Mutating a minibinder against an Archangiaceae STAS/SEC14 domain-containing protein

The starting design is a 74-residue helical minibinder that sits against its target, a STAS/SEC14 domain-containing protein from Archangiaceae, mainly through its third and fourth helices. All structures and outcomes here are model-based predictions, and none has been tested by experiment.

Target sequence: MTPGHREWRIGTHTLRFEPPDLLRIDFRGVLTLEDAPHMVEVYRELGTSVRLYALGSMSEAEPLEPEVRHYLSEHMRPEWFHATVYFGARLVHKALIKGVVLAAHLDDVMEKAATERSLQTIHFVSTREEAEQLILQLRAQQSGLVA

Starting binder sequence: SDEEEDEKEKKILIKVLKKELEETDDEELKEELESIIEEAKKSDDPDEIFFSIFDFAIRTGNYRLFYKLIDALQ

The predicted pose of the binder on its target:
Amino acid sequence: MTPGHREWRIGTHTLRFEPPDLLRIDFRGVLTLEDAPHMVEVYRELGTSVRLYALGSMSEAEPLEPEVRHYLSEHMRPEWFHATVYFGARLVHKALIKGVVLAAHLDDVMEKAATERSLQTIHFVSTREEAEQLILQLRAQQSGLVA
Amino acid sequence: SDEEEDEKEKKILIKVLKKELEETDDEELKEELESIIEEAKKSDDPDEIFFSIFDFAIRTGNYRLFYKLIDALQ
């Protein structure tokens, strides 16, 4: 059963779920340790109902702080997502996002093969339009694999 | 400009690599780092350089290098 259309505001960040499986995230400023558990709960609630395509804006985002990176590495689950597509990320953003996946592997939360698969589902593009086109492309590939 | 930012990022990444080379005692790792540095100098894409360092760090278990990379980019 597909969840309906929903919105959340968590700190300075906003999330919008668009059925059947798209989660749009507008990251703004610092993701705090107070906010991160709430963000993860949204991912868990939605991601256990459907497998998500996440589309994240990073143009207004601050780099992830170490304690938040640790929290995410312990609690994020790659099986919630078909893919995560970020746009507007600076190189430091890309480094820290990949760092969360690495930290999960180092803490034995995620096996090496799962780590490599998770890294392959993370995408960085320049613009929102490119991110939306990539998600369309990835959906078409997923349908072809199923069919 | 985008070209100026790319050149700045490239210089940062190569500096991290050169510092790591100085601190590495294993001859096989030194040879690999030298190769990565030479390829980085030829590259105009900081993302490409970063990802090659990241892959090296994961493959060799040198996670300290990865965190030094993050520190240098911030």

The site is largely helical. The binder's E9, F50 and L73 gather around the target's L91, while its I70 lies against A95 and L96. Binder D47 forms a salt bridge with target K94, and the rings of F51 and F54 rest on target K98. Further along, binder I58, Y63 and F66 cover the target's L102. Each mutant is compared with its parent, the best design up to that point.

1. Good or bad for binding: R59D? Prediction: neither good nor bad. This reverses a charge on the binder's third helix, but neither arginine nor aspartate keeps up any contact with the target, which probably explains the tolerance. Neighboring I58 slips off target L102 at no evident cost. The parent stays.

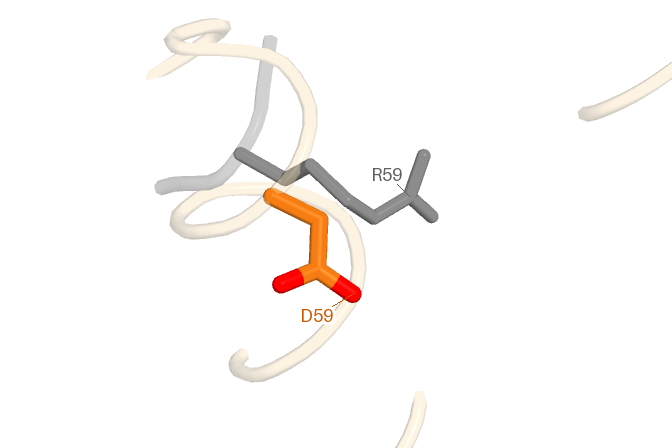
R59D, with no target residue near enough to draw; close-ups show old side chains in gray, new ones in orange and target residues in blue. Only one of the repeated predictions is pictured each time, with dashes for its possible hydrogen bonds; the text goes by what most predictions agree on, which may be fewer bonds.

2. Relative to the parent, is the E9I, F50W mutant a tighter or a looser binder? Prediction: much looser. In the parent, E9 on the first helix touches target L91, and F50 on the third lies against L91 and A95. The mutant cannot be placed reliably on the target. Tryptophan may be too bulky for that space, or the loss of glutamate may matter; the pair does not separate the two. Both are dropped.

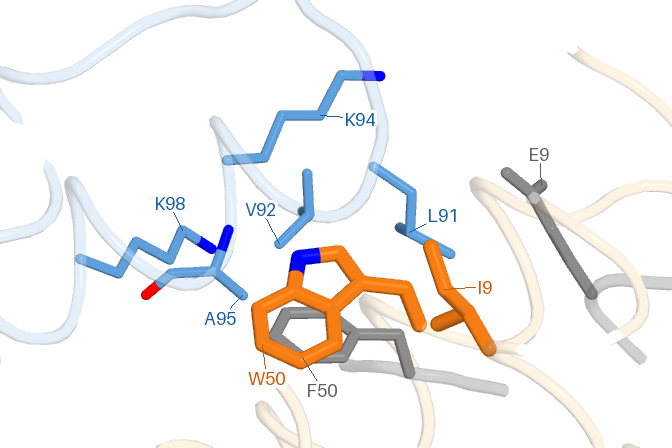
F50W and E9I beside target L91, V92, K94, A95 and K98.

3. If we swap in D47F, does the binder hold onto the target any differently? Prediction: yes, it loses much of its hold. D47, on the third helix, pairs with the positive charge of target K94. Phenylalanine cannot make that salt bridge, and no dependable bound arrangement emerges. Losing the charge, adding a large ring, or both could be responsible. D47 stays.

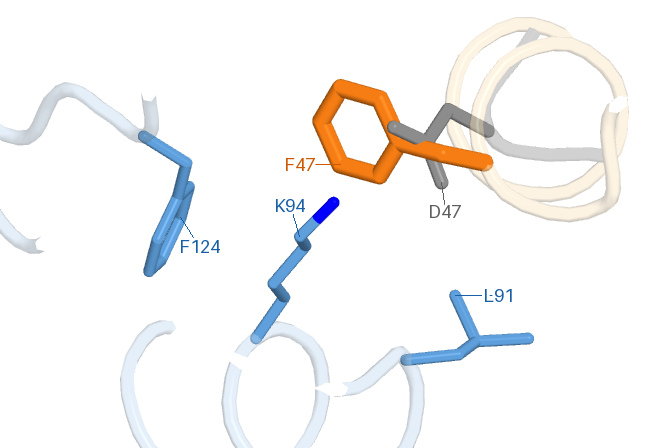
D47F with target L91, K94 and F124.

4. Does the F54I mutant bind less well than the parent? Prediction: yes, less well. The phenylalanine on the third helix reaches target K98 and L119, whereas isoleucine finds no lasting partner. Binder I58 trades L102 for L119, and F50 picks up K94. These shifts apparently fail to make up for the contact lost at position 54, and the parent is kept.

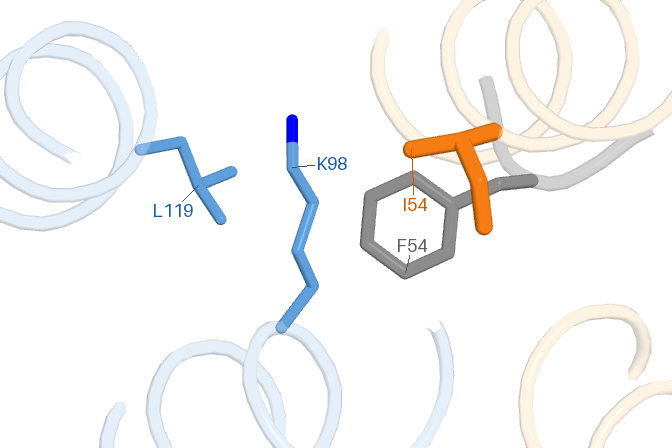
F54I with target K98 and L119.

5. Good or bad for binding: E9Y with L13K? Prediction: very bad. Both positions are on the first helix, where E9 leans on target L91 and L13 only grazes it. With tyrosine and lysine there, the complex has no well-defined structure. A bulky ring and a positive charge may suit the surroundings of this leucine poorly, though neither can be blamed individually. Neither is kept.

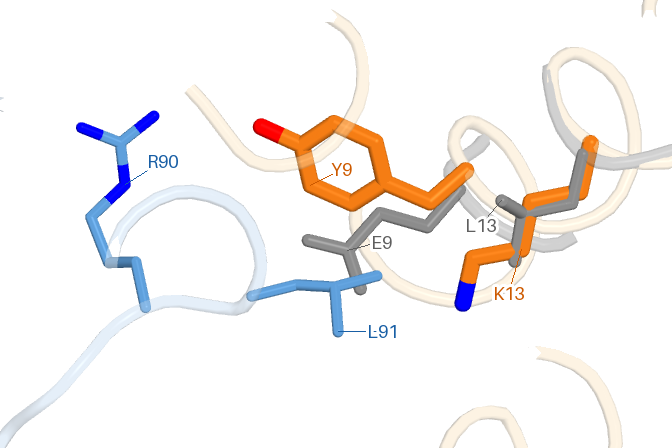
E9Y and L13K near target R90 and L91, with the mutant laid onto the parent's pose.

6. Is the F50L, F66M mutant a tighter or a looser binder than the parent? Prediction: tighter. L50 keeps the phenylalanine's contacts with target L91 and A95 and adds K94. On the fourth helix, M66 meets target G99 and L102 just as F66 does. Binder L13 and P46 also settle against L91. Slimmer, more adaptable hydrophobic side chains may let the helices seat more snugly, but the credit belongs to the pair. This mutant becomes the parent.

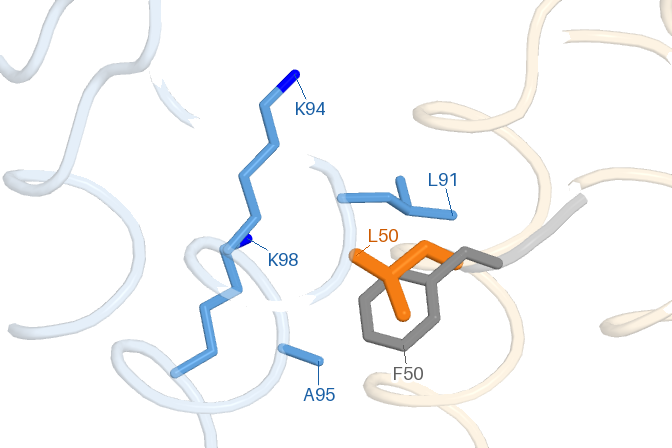
F50L among target L91, K94, A95 and K98.

7. With P46Q and R59M swapped in, does the binder hold on any differently? Prediction: yes, it loses hold. Glutamine at the start of the third helix still touches target L91, and methionine brushes target K112 as faintly as arginine does. The contacts therefore do not explain the drop. Proline may help shape the beginning of the helix, though the pair cannot establish that. The parent stands.

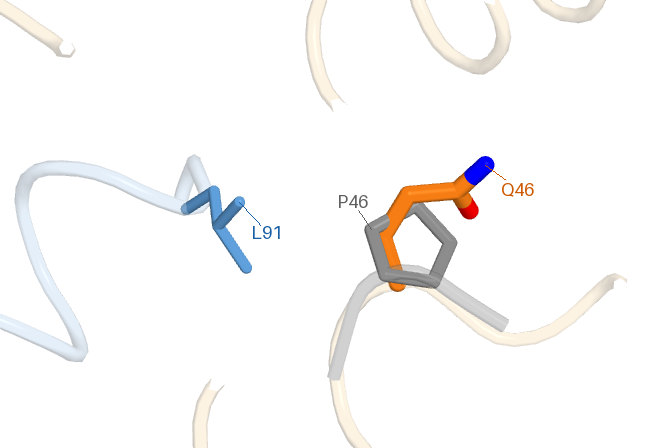
P46Q next to target L91.

8. Does the P46W, R59Q mutant bind less well than the parent? Prediction: yes, far less well. The compact proline against target L91 gives way to the largest side chain, and the binder no longer has a convincing placement. R59 only skims target K112 and tolerated aspartate earlier, so suspicion falls on position 46, without proof. Both mutations are discarded.

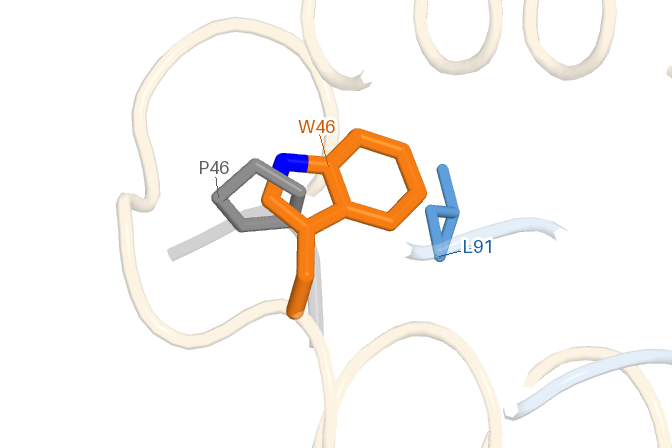
P46W next to target L91.

9. Good or bad for binding: I58V? Prediction: neither. Valine is one carbon shorter than isoleucine, but it is similarly branched and hydrophobic, and it still reaches target L102 from the third helix. The extra carbon seems to add little. The parent keeps I58.

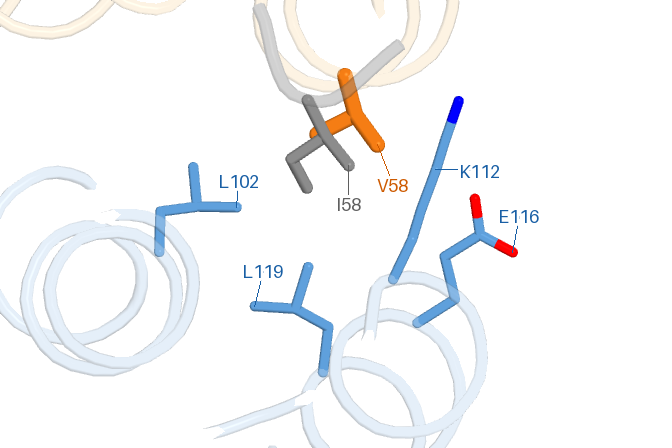
I58V with target L102, K112, E116 and L119.

10. Compared with the parent, is the R59Y, L73H mutant tighter or looser? Prediction: much looser. L73, on the fourth helix, nestles against target L91 and V92, while R59 is at the fringe near K112. The mutant's position on the target is left unresolved. A polar histidine in a hydrophobic contact is the likelier cause, although the tyrosine could contribute. Neither goes forward.

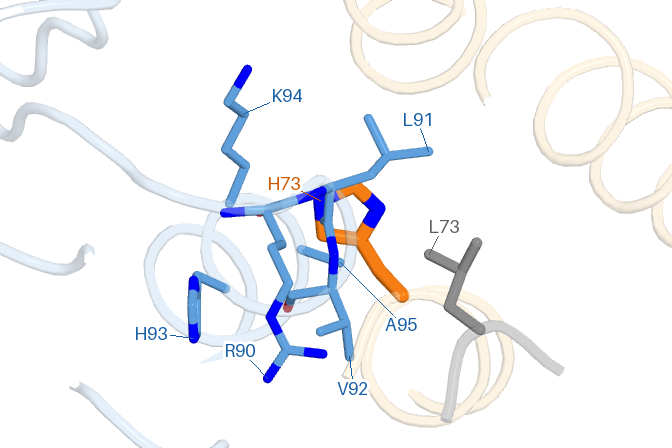
L73H beside target R90, L91, V92, H93, K94 and A95, with the mutant laid onto the parent's pose.

11. If we swap in Q74L, does the binder's grip change? Prediction: yes, it holds on better. The binder's last residue lies just past the fourth helix, where glutamine makes only glancing contact with target P63, L64, V92 and L96. Leucine sits firmly against P63 and V92. That patch is nonpolar, so covering it with a hydrocarbon side chain plausibly explains the gain. Q74L joins F50L and F66M in the new parent.

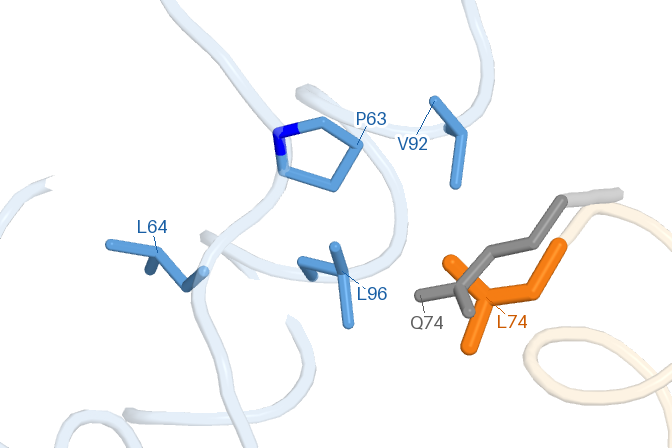
Q74L with target P63, L64, V92 and L96.

12. Does the F54E, I70V mutant bind less well than the parent? Prediction: yes, far less well. E54 forms a salt bridge with target K98 but gives up the ring's contact with A95. On the fourth helix, the smaller V70 still touches A95 and L96. Meanwhile binder L50 pulls away from K94 and A95, and D47 fits less closely against K94. The new charge pair seems unable to offset this looser packing, which either mutation could cause. The parent is unchanged.

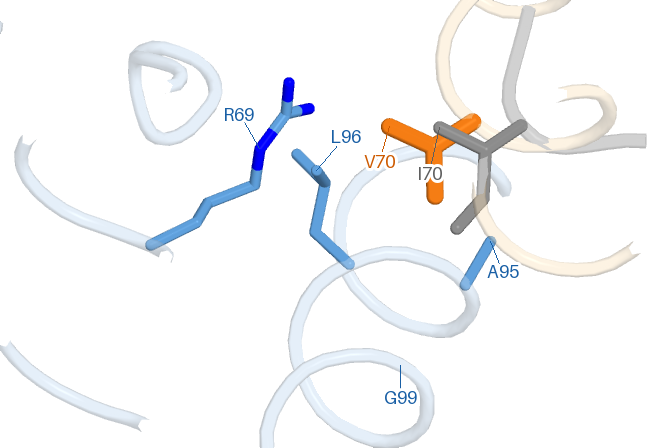
I70V with target R69, A95, L96 and G99.

13. Good or bad for binding: F51N with F54T? Prediction: good. In the parent, F51 lies against target K98 and F124, and F54 against A95 and K98. Now N51 hydrogen-bonds to K98 and T54 rests alongside it, while binder L50 gains contact with K98 and I58 with E116. Small, neutral polar groups may suit a lysine, which has a hydrocarbon stem and a charged tip. Since F54I alone was unfavorable, simply removing that ring is unlikely to be the explanation, and neither mutation can take sole credit. Both enter the parent.

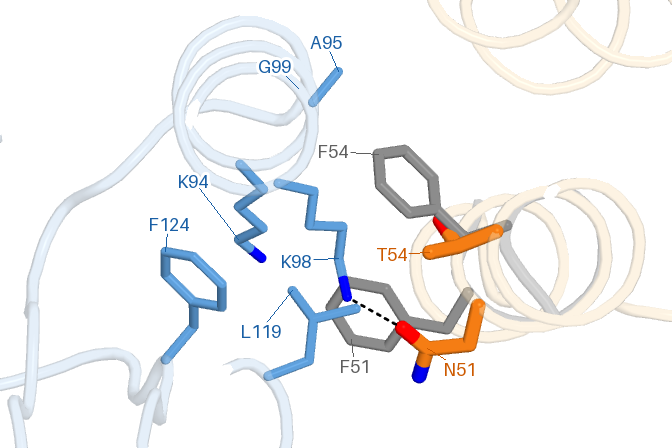
F54T and F51N with target K94, A95, K98, G99, L119 and F124.

14. Is the I58V, R59D mutant a tighter or a looser binder than the parent? Prediction: neither; affinity about matches. V58 keeps target L102 and E116 but lets go of K112 and L119. D59 brings a negative charge near target E116, which could be repulsive, yet no net penalty appears. This agrees with the tolerance for each mutation alone. The parent is retained.

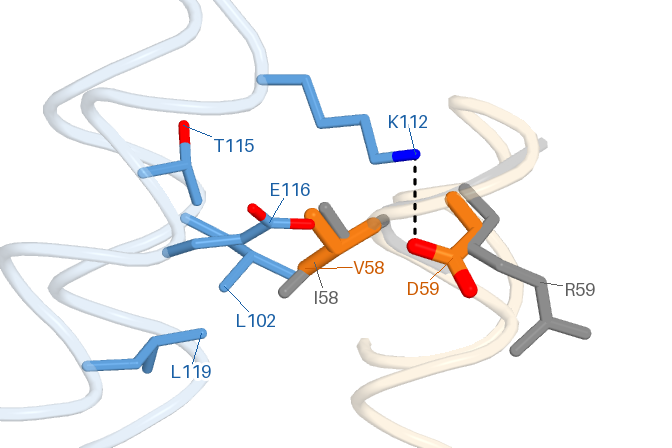
I58V and R59D with target L102, K112, T115, E116 and L119.

15. With D47E and L74I swapped in, does the binder hold on any differently? Prediction: not really; about the same as before. The longer E47 preserves the salt bridge to target K94 and also reaches F124. I74 loses P63 and only brushes target R69 and V92. A gain may cancel a loss, or both effects may be small. The parent keeps D47 and L74.

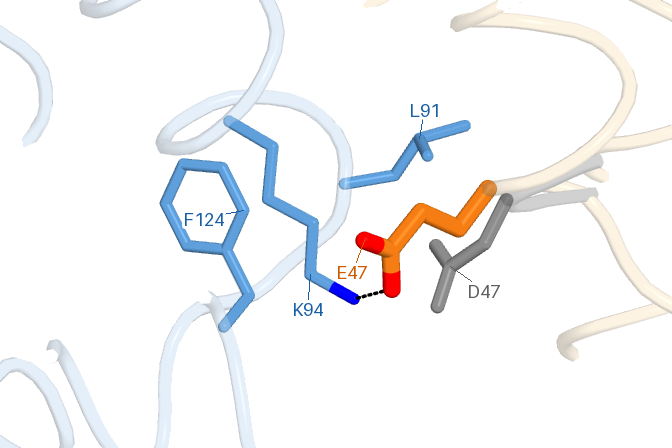
D47E with target L91, K94 and F124.

16. Does the E9R mutant bind less well than the parent? Prediction: yes, less well. Arginine touches target L91 just as glutamate does, while binder M66 gains contact with K98 and L50 loses it. These contacts give no clear reason. The negative charge may be useful near a target helix that carries R90 and K94, which would also fit the poor results of the pairs containing E9I and E9Y. E9 stays.

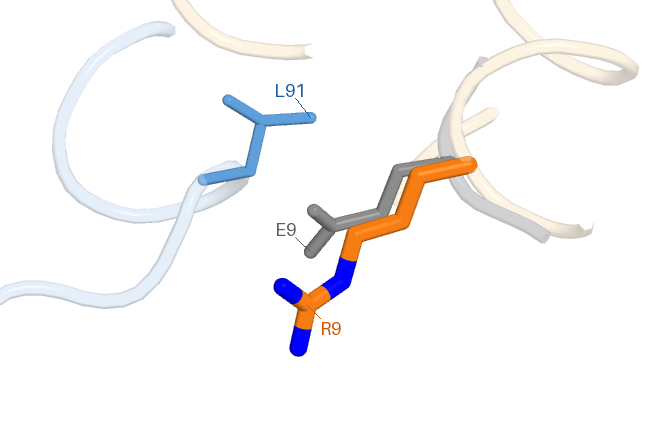
E9R next to target L91.

The best design overall is mutant 13, which carries F50L, F51N, F54T, F66M and Q74L. It is predicted to bind far better than the starting design, and its interface is modelled with confidence.

Final binder sequence: SDEEEDEKEKKILIKVLKKELEETDDEELKEELESIIEEAKKSDDPDEILNSITDFAIRTGNYRLMYKLIDALL

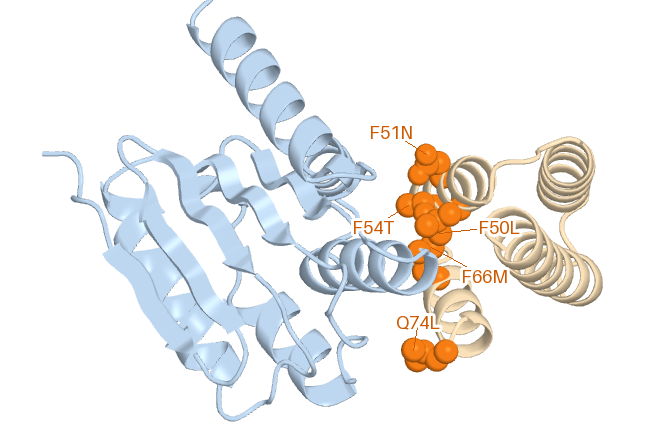
The final complex, with the target pale blue, the binder pale orange and the side chains that differ from the start as orange spheres.

What does this target want from a binder? The predictions favor hydrophobic cover, mostly aliphatic, along its exposed helical face. Binder L13, P46, L50 and L73 surround target L91, I70 covers A95 and L96, and I58, Y63 and M66 cover L102. Leucine at position 74 extends the cover to target P63 and V92. The target's lysines appear to prefer polar partners: an acid at binder position 47 for K94, and asparagine at 51 together with threonine at 54 for K98. Glutamate is the favored residue among those tried at position 9, while 58 accepts valine and 59 accepts aspartate.

The predictions argue against phenylalanine at 47, arginine at 9 and isoleucine alone at 54. On the weaker evidence of paired mutations, they also discourage replacing P46, putting tryptophan at 50, placing polar side chains at 13 or 73, and combining glutamate at 54 with valine at 70.